The target is the late competence development protein ComFB from Methylococcaceae.

Target sequence: MSNINNYYERLVVDQLWSMAQKSKEPLPQDFIDDVACLALNRLPACYVRSMVDKSSYITDQAYQEMENAVAEAINQAIEQVRLNPRGQRD

Starting minibinder sequence: NSPILPFHEVIKRLIAFAKKNDAEDDLDDYVEELFRAPKPIYEDELDRIAQEIIEKIRARRAAQ

The predicted pose of the binder on its target:
């Protein structure tokens, strides 16, 4: 389907890029991609036809709840990657 | 060392800029391009990005 996107995809990568910017050591791209995938699979779907409309109408509280859910999903994903290195995952 | 803007904030600033330039209705395609771009958006580049989008919208309208 064209023009349908999961709004969480960008929120996840934005938080991961911010984490990488603050990291003392470079984070490998494979690590970032694995964490993003696992985090997205832990989040509910949030499909939108227009990111402009979504950002225009979302309340600050609802946006903060989404950011908090993303942060938790990323933390769980990082723990999963650390416990199950790439060669052991599907 | 400019801060990375959360994409929600990028969109809000682009909406404001597009409203000033009578371009808000055409913004969706260009926001989608930014959404899919595999790179962060830094605060110090947002004015340039916004102006480029407005110029693309004006060029697209002129070609129609």
């Amino acid at each position: 389907m064209s023009n349908i996107n999961n709004y969480y995809e960008r929120l996840v990568v934005d938080q991961l890029w911010s984490m990488a910017q603050k990291s003392k050591e470079p984070l490998p791209q494979d690590f970032i991609d694995d964490v993003a995938c696992l985090a997205l699979n832990r989040l509910p779907a949030c499909y939108v036809r227009s990111m402009v409309d979504k950002s225009s109408y979302i309340t600050d509280q609802a946006y903060q709840e989404m950011e908090n859910a993303v942060a938790e999903a990323i933390n769980q994903a990082i723990e999963q990657v650390r416990l199950n290195p790439r060669g052991q995952r599907d | 060392n400019s801060p990375i803007l959360p994409f929600h904030e990028v969109i809000k600033r682009l909406i404001a800029f597009a409203k000033k330039n009578d371009a808000e209705d055409d913004l969706d395609d260009y926001v989608e391009e930014l959404f899919r771009a595999p790179k962060p958006i830094y605060e110090d580049e947002l004015d340039r990005i916004a102006q480029e989008i407005i110029e693309k919208i004006r060029a697209r309208r002129a070609a129609q």

All structures and binding effects described here are computed predictions rather than measurements.

Trial 1. Suppose the binder takes the substitution F7K. Is that a predicted upgrade for binding?

Result: No, a large downgrade. In the binder's first helix, F7 rests against target R10 and hydrogen-bonds through its backbone to target D14. With lysine, no reliable bound arrangement emerges, perhaps because a positive charge replaces a ring beside the positive arginine. The starting design stays.

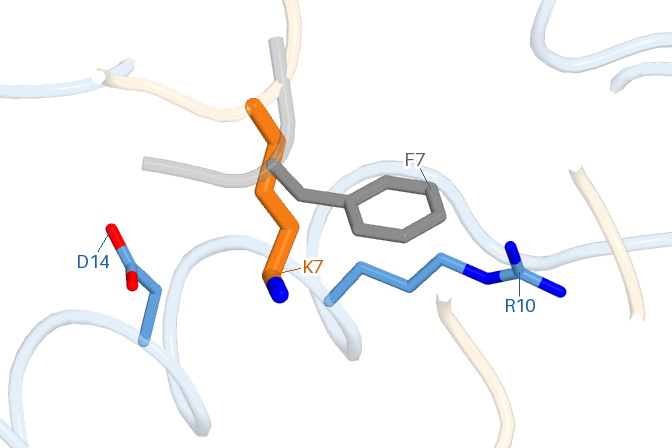
F7K near target R10 and D14, with the old side chain gray, the new one orange and target residues blue. Each close-up shows one of several predicted models, with close polar atoms joined by dashes; the discussion ignores those that don't recur across predictions.

Trial 2. Is H8R a predicted upgrade?

Result: No, more of a sidegrade. First-helix H8 hydrogen-bonds to target Y7 and S55 and touches Y63. Arginine gives up the Y7 bond, but bonds to the target backbone at S55 and I58 and forms a salt bridge with D60. The gains and losses may cancel, and H8 stays.

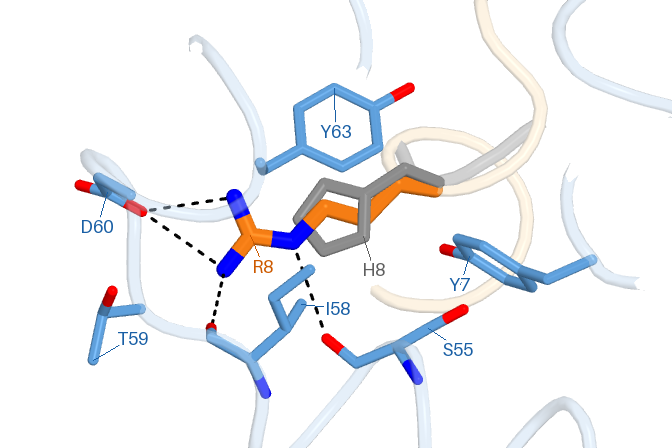
H8R with target Y7, S55, I58, D60 and Y63.

Trial 3. Should we expect F35W to boost binding?

Result: No, expect a decline. F35, in the binder's second helix, lies against target N5, R10 and M51. Tryptophan keeps these neighbors and adds target E9, so lost contacts are not the explanation. The larger ring may fit less comfortably, and it is dropped.

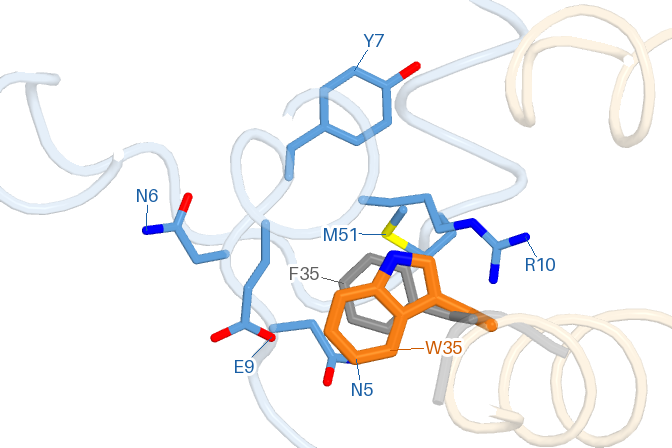
F35W with target N5, E9, R10 and M51.

Trial 4. Does L27R raise predicted binding?

Result: It doesn't; it lowers it sharply. Second-helix L27 makes a hydrophobic contact with target V52, and the arginine variant cannot be placed on the target with confidence. A charged group probably suits this nonpolar spot poorly, so leucine remains.

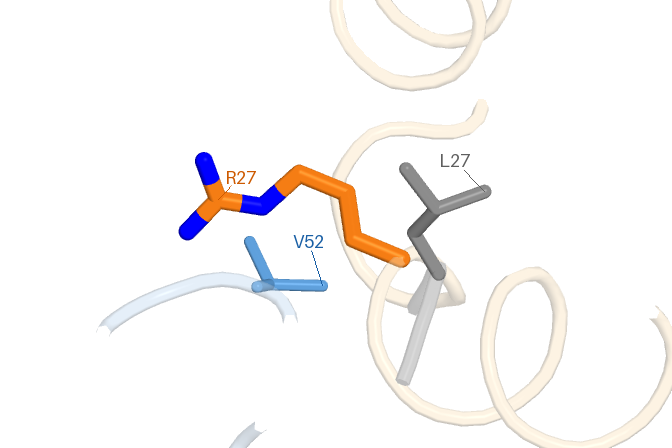
L27R with target V52.

Trial 5. Plainly put, does I15M help or harm modelled binding?

Result: Neither, really. First-helix I15 touches target V52, and the longer methionine also reaches target S56. That extra reach brings no clear benefit, so I15 is retained.

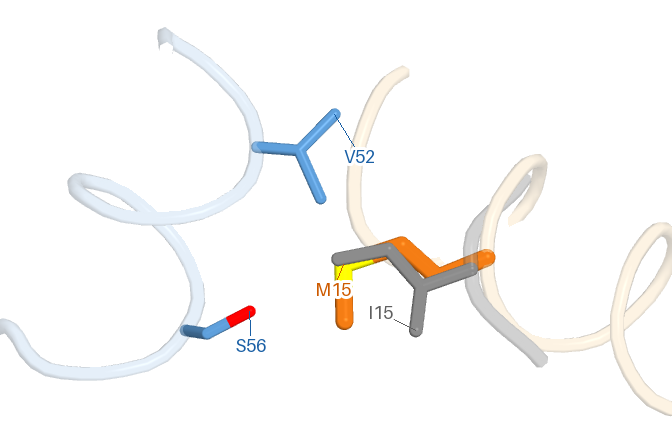
I15M with target V52 and S56.

Trial 6. Is the P40L variant predicted to bind more tightly than the best design so far?

Result: No; predicted binding is weaker. P40, in a binder loop, sits against target W17. Leucine also touches target S18, but the binder shifts: its P6 and F7 engage target Y63, and F7 meets target Y7. Meanwhile binder I4 leaves target W17, F7 loses its bond to target D14, and H8 no longer packs against target S55. Proline's rigidity may help shape this loop, and it stays.

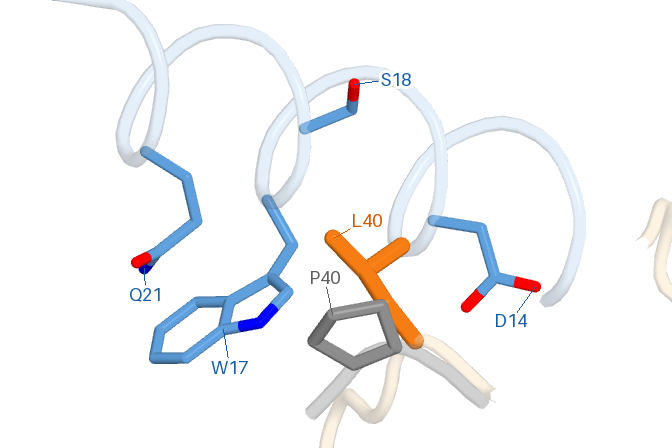
P40L with target W17 and S18, the old binder overlaid on the new pose.

Trial 7. Suppose we swap in I15V. Is that an expected upgrade for binding?

Result: No, more of a wash. The shorter valine only grazes target V52. Together with the methionine result, this suggests that binder position 15 tolerates nonpolar side chains of different lengths. Isoleucine remains.

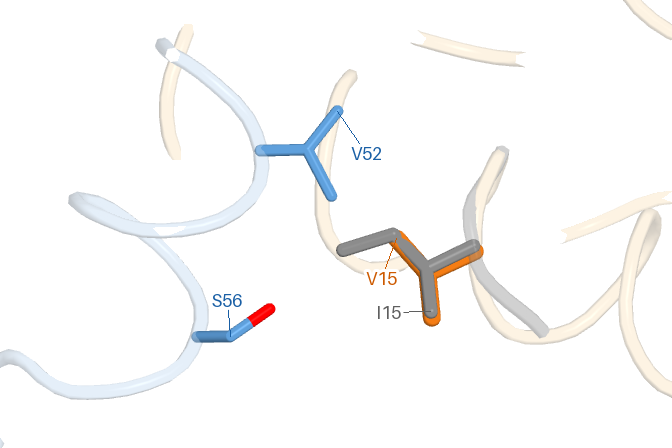
I15V with target V52 and S56.

Trial 8. Is F7Y an upgrade in the predictions?

Result: No, a downgrade. The tyrosine still meets target R10 and adds target Y7 and M51, but its backbone bond to target D14 disappears. Binder L34 also loses its bond to target R10, and binder F35 its contact with target N5. Making room for the hydroxyl may disturb these neighbors, so F7 stays.

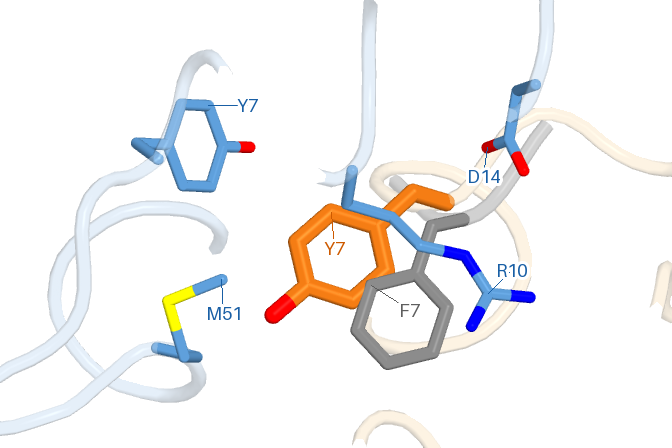
F7Y with the target's Y7, R10, D14 and M51.

Trial 9. Should we expect a boost in binding from D28E?

Result: No, expect no change. Second-helix D28 hydrogen-bonds to target S50 and touches V52. Glutamate does both and also bonds to the backbone of target M51. Either acidic side chain seems adequate, and D28 is kept.

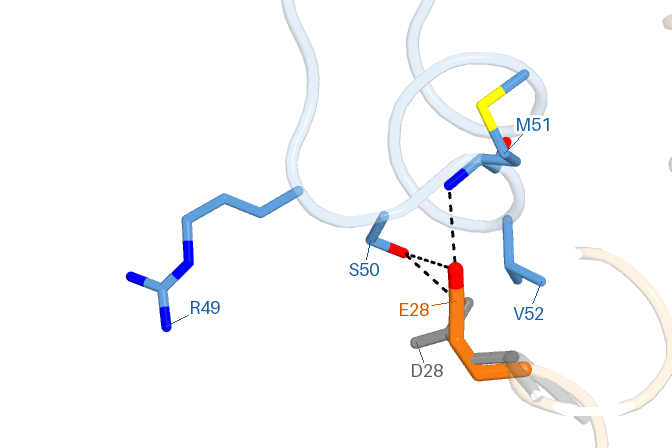
D28E with target S50, M51 and V52.

Trial 10. Does F35G raise computed binding?

Result: It doesn't; it lowers it. Glycine preserves the backbone bond to target R10 but loses the ring's packing against target N5, R10 and M51. Elsewhere, binder F7 and L34 lose their bonds to target D14 and R10, and binder H8 its packing against target S55. An empty space and a more flexible helix could both contribute. The substitution is discarded.

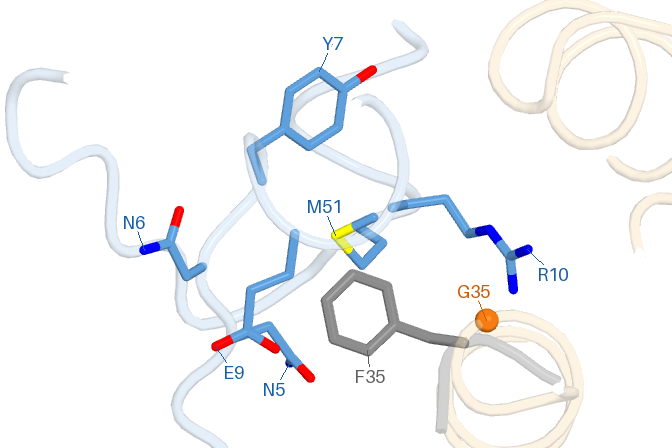
F35G with target N5, R10 and M51.

Trial 11. Does I4M help or harm predicted binding?

Result: Neither, really. I4, in the binder's opening loop, contacts target W17 and Q21. Methionine keeps W17 and exchanges Q21 for target D14 and S18, apparently an even trade. I4 stays.

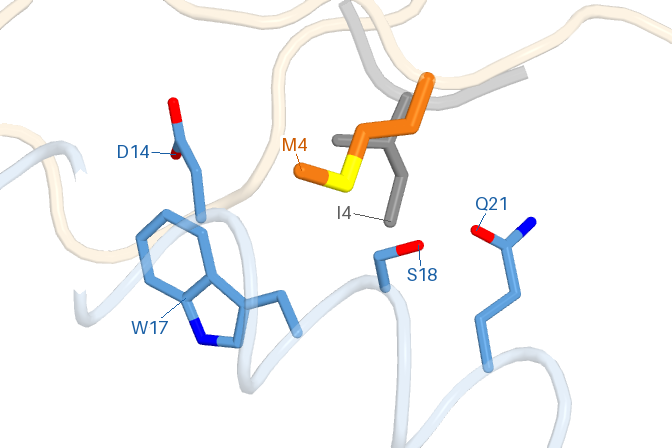
I4M with target D14, W17, S18 and Q21.

Trial 12. Is the F35V variant expected to bind more tightly than the best design so far?

Result: No, predicted binding is essentially unchanged. Valine no longer packs against target N5 or R10, but holds the M51 contact and the backbone bond to R10. Since glycine and tryptophan both fare worse, a moderately sized hydrophobic group against target M51 may be what matters. F35 remains.

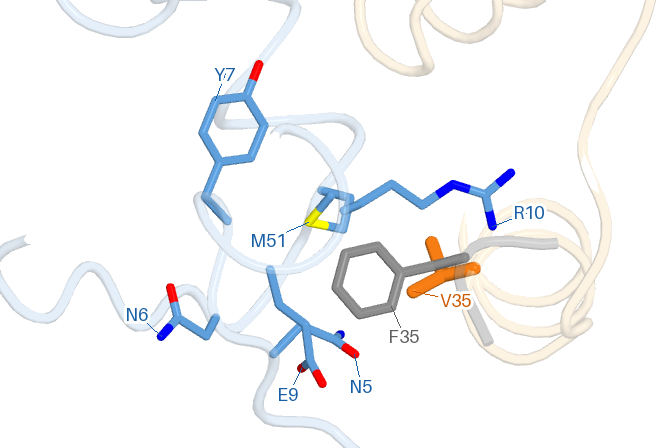
F35V with target N5, R10 and M51.

Trial 13. Suppose the binder takes I11V. Is that a predicted upgrade for binding?

Result: Yes, an upgrade. First-helix I11 presses against target M51, V52 and S55, whereas valine, one carbon smaller, keeps only S55. The contacts alone do not explain the gain, though a smaller side chain may relieve crowding. I11V is carried forward into the best design so far.

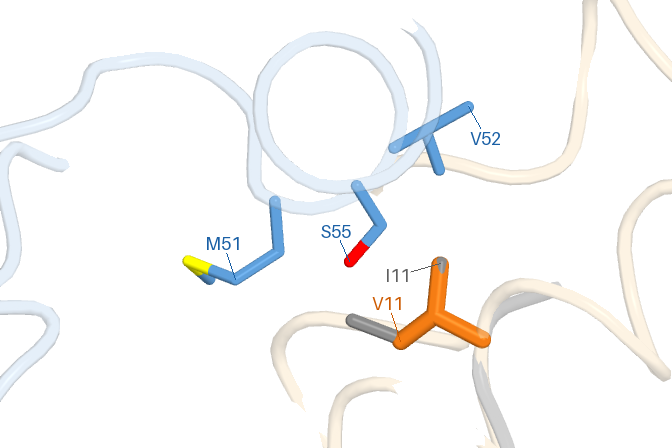
I11V with target M51, V52 and S55.

Trial 14. Is R58K a predicted upgrade?

Result: No, more of a sidegrade. At this position in the binder's third helix, neither residue makes lasting contact with the target, and the positive charge is conserved. R58 stays.

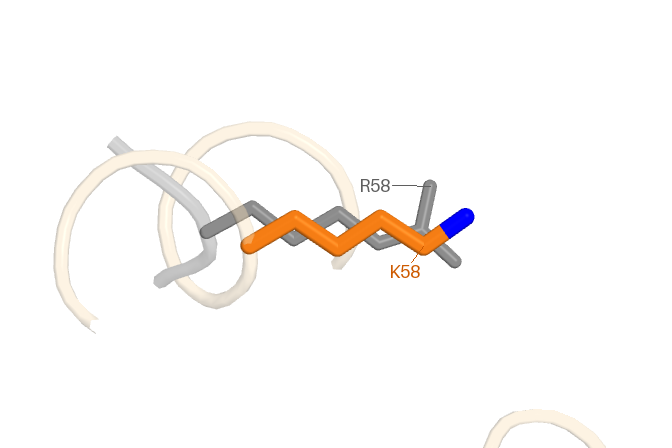
R58K, with no target residue near enough to draw.

Trial 15. Should we expect H8Y to boost binding?

Result: No, expect a decline. Binder H8 now hydrogen-bonds to target S55 and lies against S55 and Y63. Tyrosine keeps that packing, adds target I58 and bonds to D60, but gives up the S55 bond. Arginine, which is tolerated, still bonds to S55, so that loss or the bulky ring may be responsible. H8 is kept.

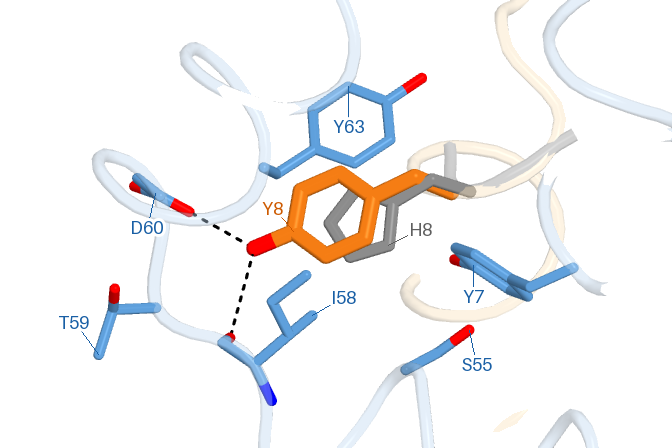
H8Y with target S55, I58, D60 and Y63.

Trial 16. Does F7L raise modelled binding?

Result: It doesn't; it lowers it greatly. In the best design so far, F7 nestles against target R10 and M51, with its backbone bonded to target D14. Leucine yields no dependable complex, suggesting that hydrophobicity is not enough and that the flat aromatic ring matters. F7 stays.

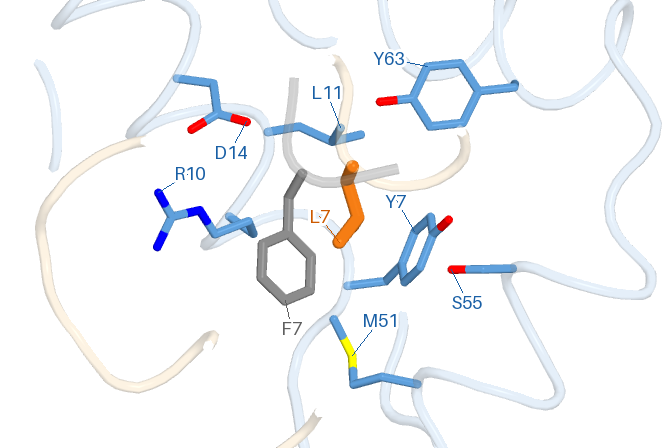
F7L with target R10, D14 and M51.

Trial 17. In plain terms, does I4V help or harm predicted binding?

Result: It harms it. Valine still touches target W17, adds S18, and replaces the packing against target Q21 with a backbone hydrogen bond. These contacts offer no clear cause, though methionine's tolerance hints that valine is too short. I4 remains.

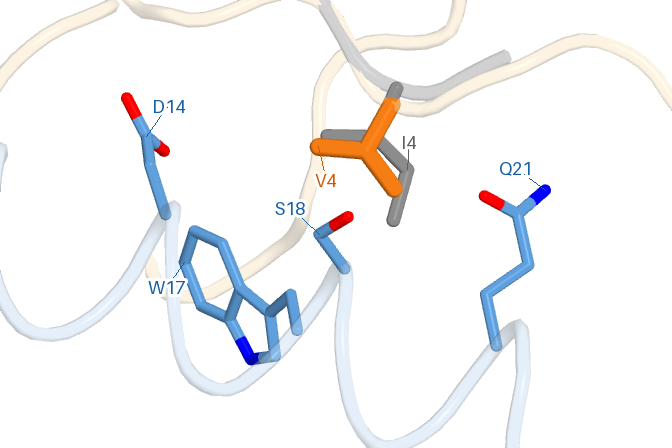
I4V with target W17, S18 and Q21.

Trial 18. Is the A37R variant predicted to bind more tightly than the best design so far?

Result: Yes, it is predicted to bind more tightly. At this binder loop position, alanine and arginine alike contact target R10 only through a backbone hydrogen bond. The differences lie elsewhere: binder P6 gains contact with target Y63, while binder F7 meets target Y7 and bonds through its backbone to Y63. Binder S2 loses its bond to target Q21, and binder I4 leaves target W17 and Q21. The benefit may be indirect, but similar changes accompany the decline with P40L, so its cause is uncertain. A37R is carried forward.

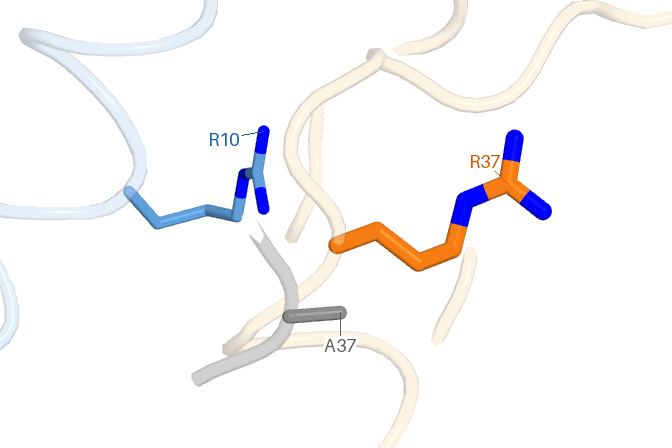
A37R with target R10.

The best design overall is I11V/A37R. It is predicted to bind far better than the start, and its interface is modelled with confidence.

Final sequence: NSPILPFHEVVKRLIAFAKKNDAEDDLDDYVEELFRRPKPIYEDELDRIAQEIIEKIRARRAAQ

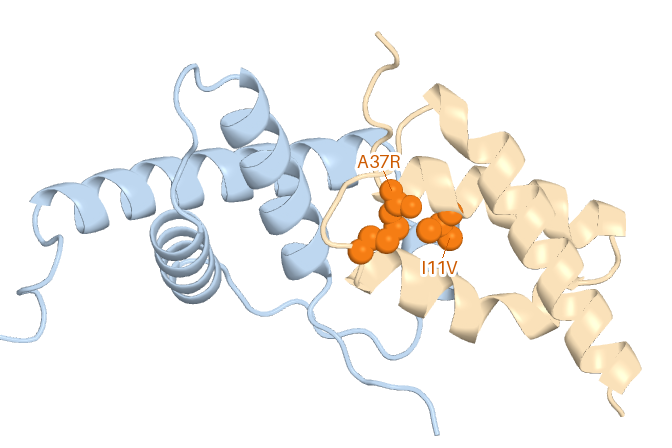
The whole final complex, with the target pale blue, the binder pale orange and the I11V/A37R side chains as orange spheres.

The predictions favor a binder that covers target M51 and V52 with nonpolar side chains and offers target R10 backbone hydrogen bonds, here from binder L34, F35 and R37. On the first helix, they favor phenylalanine at 7 against target Y7, R10 and M51, histidine or arginine at 8 near target S55 and D60, and a compact valine at 11. Binder position 15 accepts isoleucine, methionine or valine.

Further along the binder, they favor leucine at 27, an acidic residue at 28 to bond with target S50, phenylalanine or valine at 35, arginine at 37, and proline at 40 against target W17. The binder changes they disfavor most are lysine or leucine at 7 and arginine at 27. They also advise against tyrosine at 7 or 8, glycine or tryptophan at 35, leucine at 40 and valine at 4.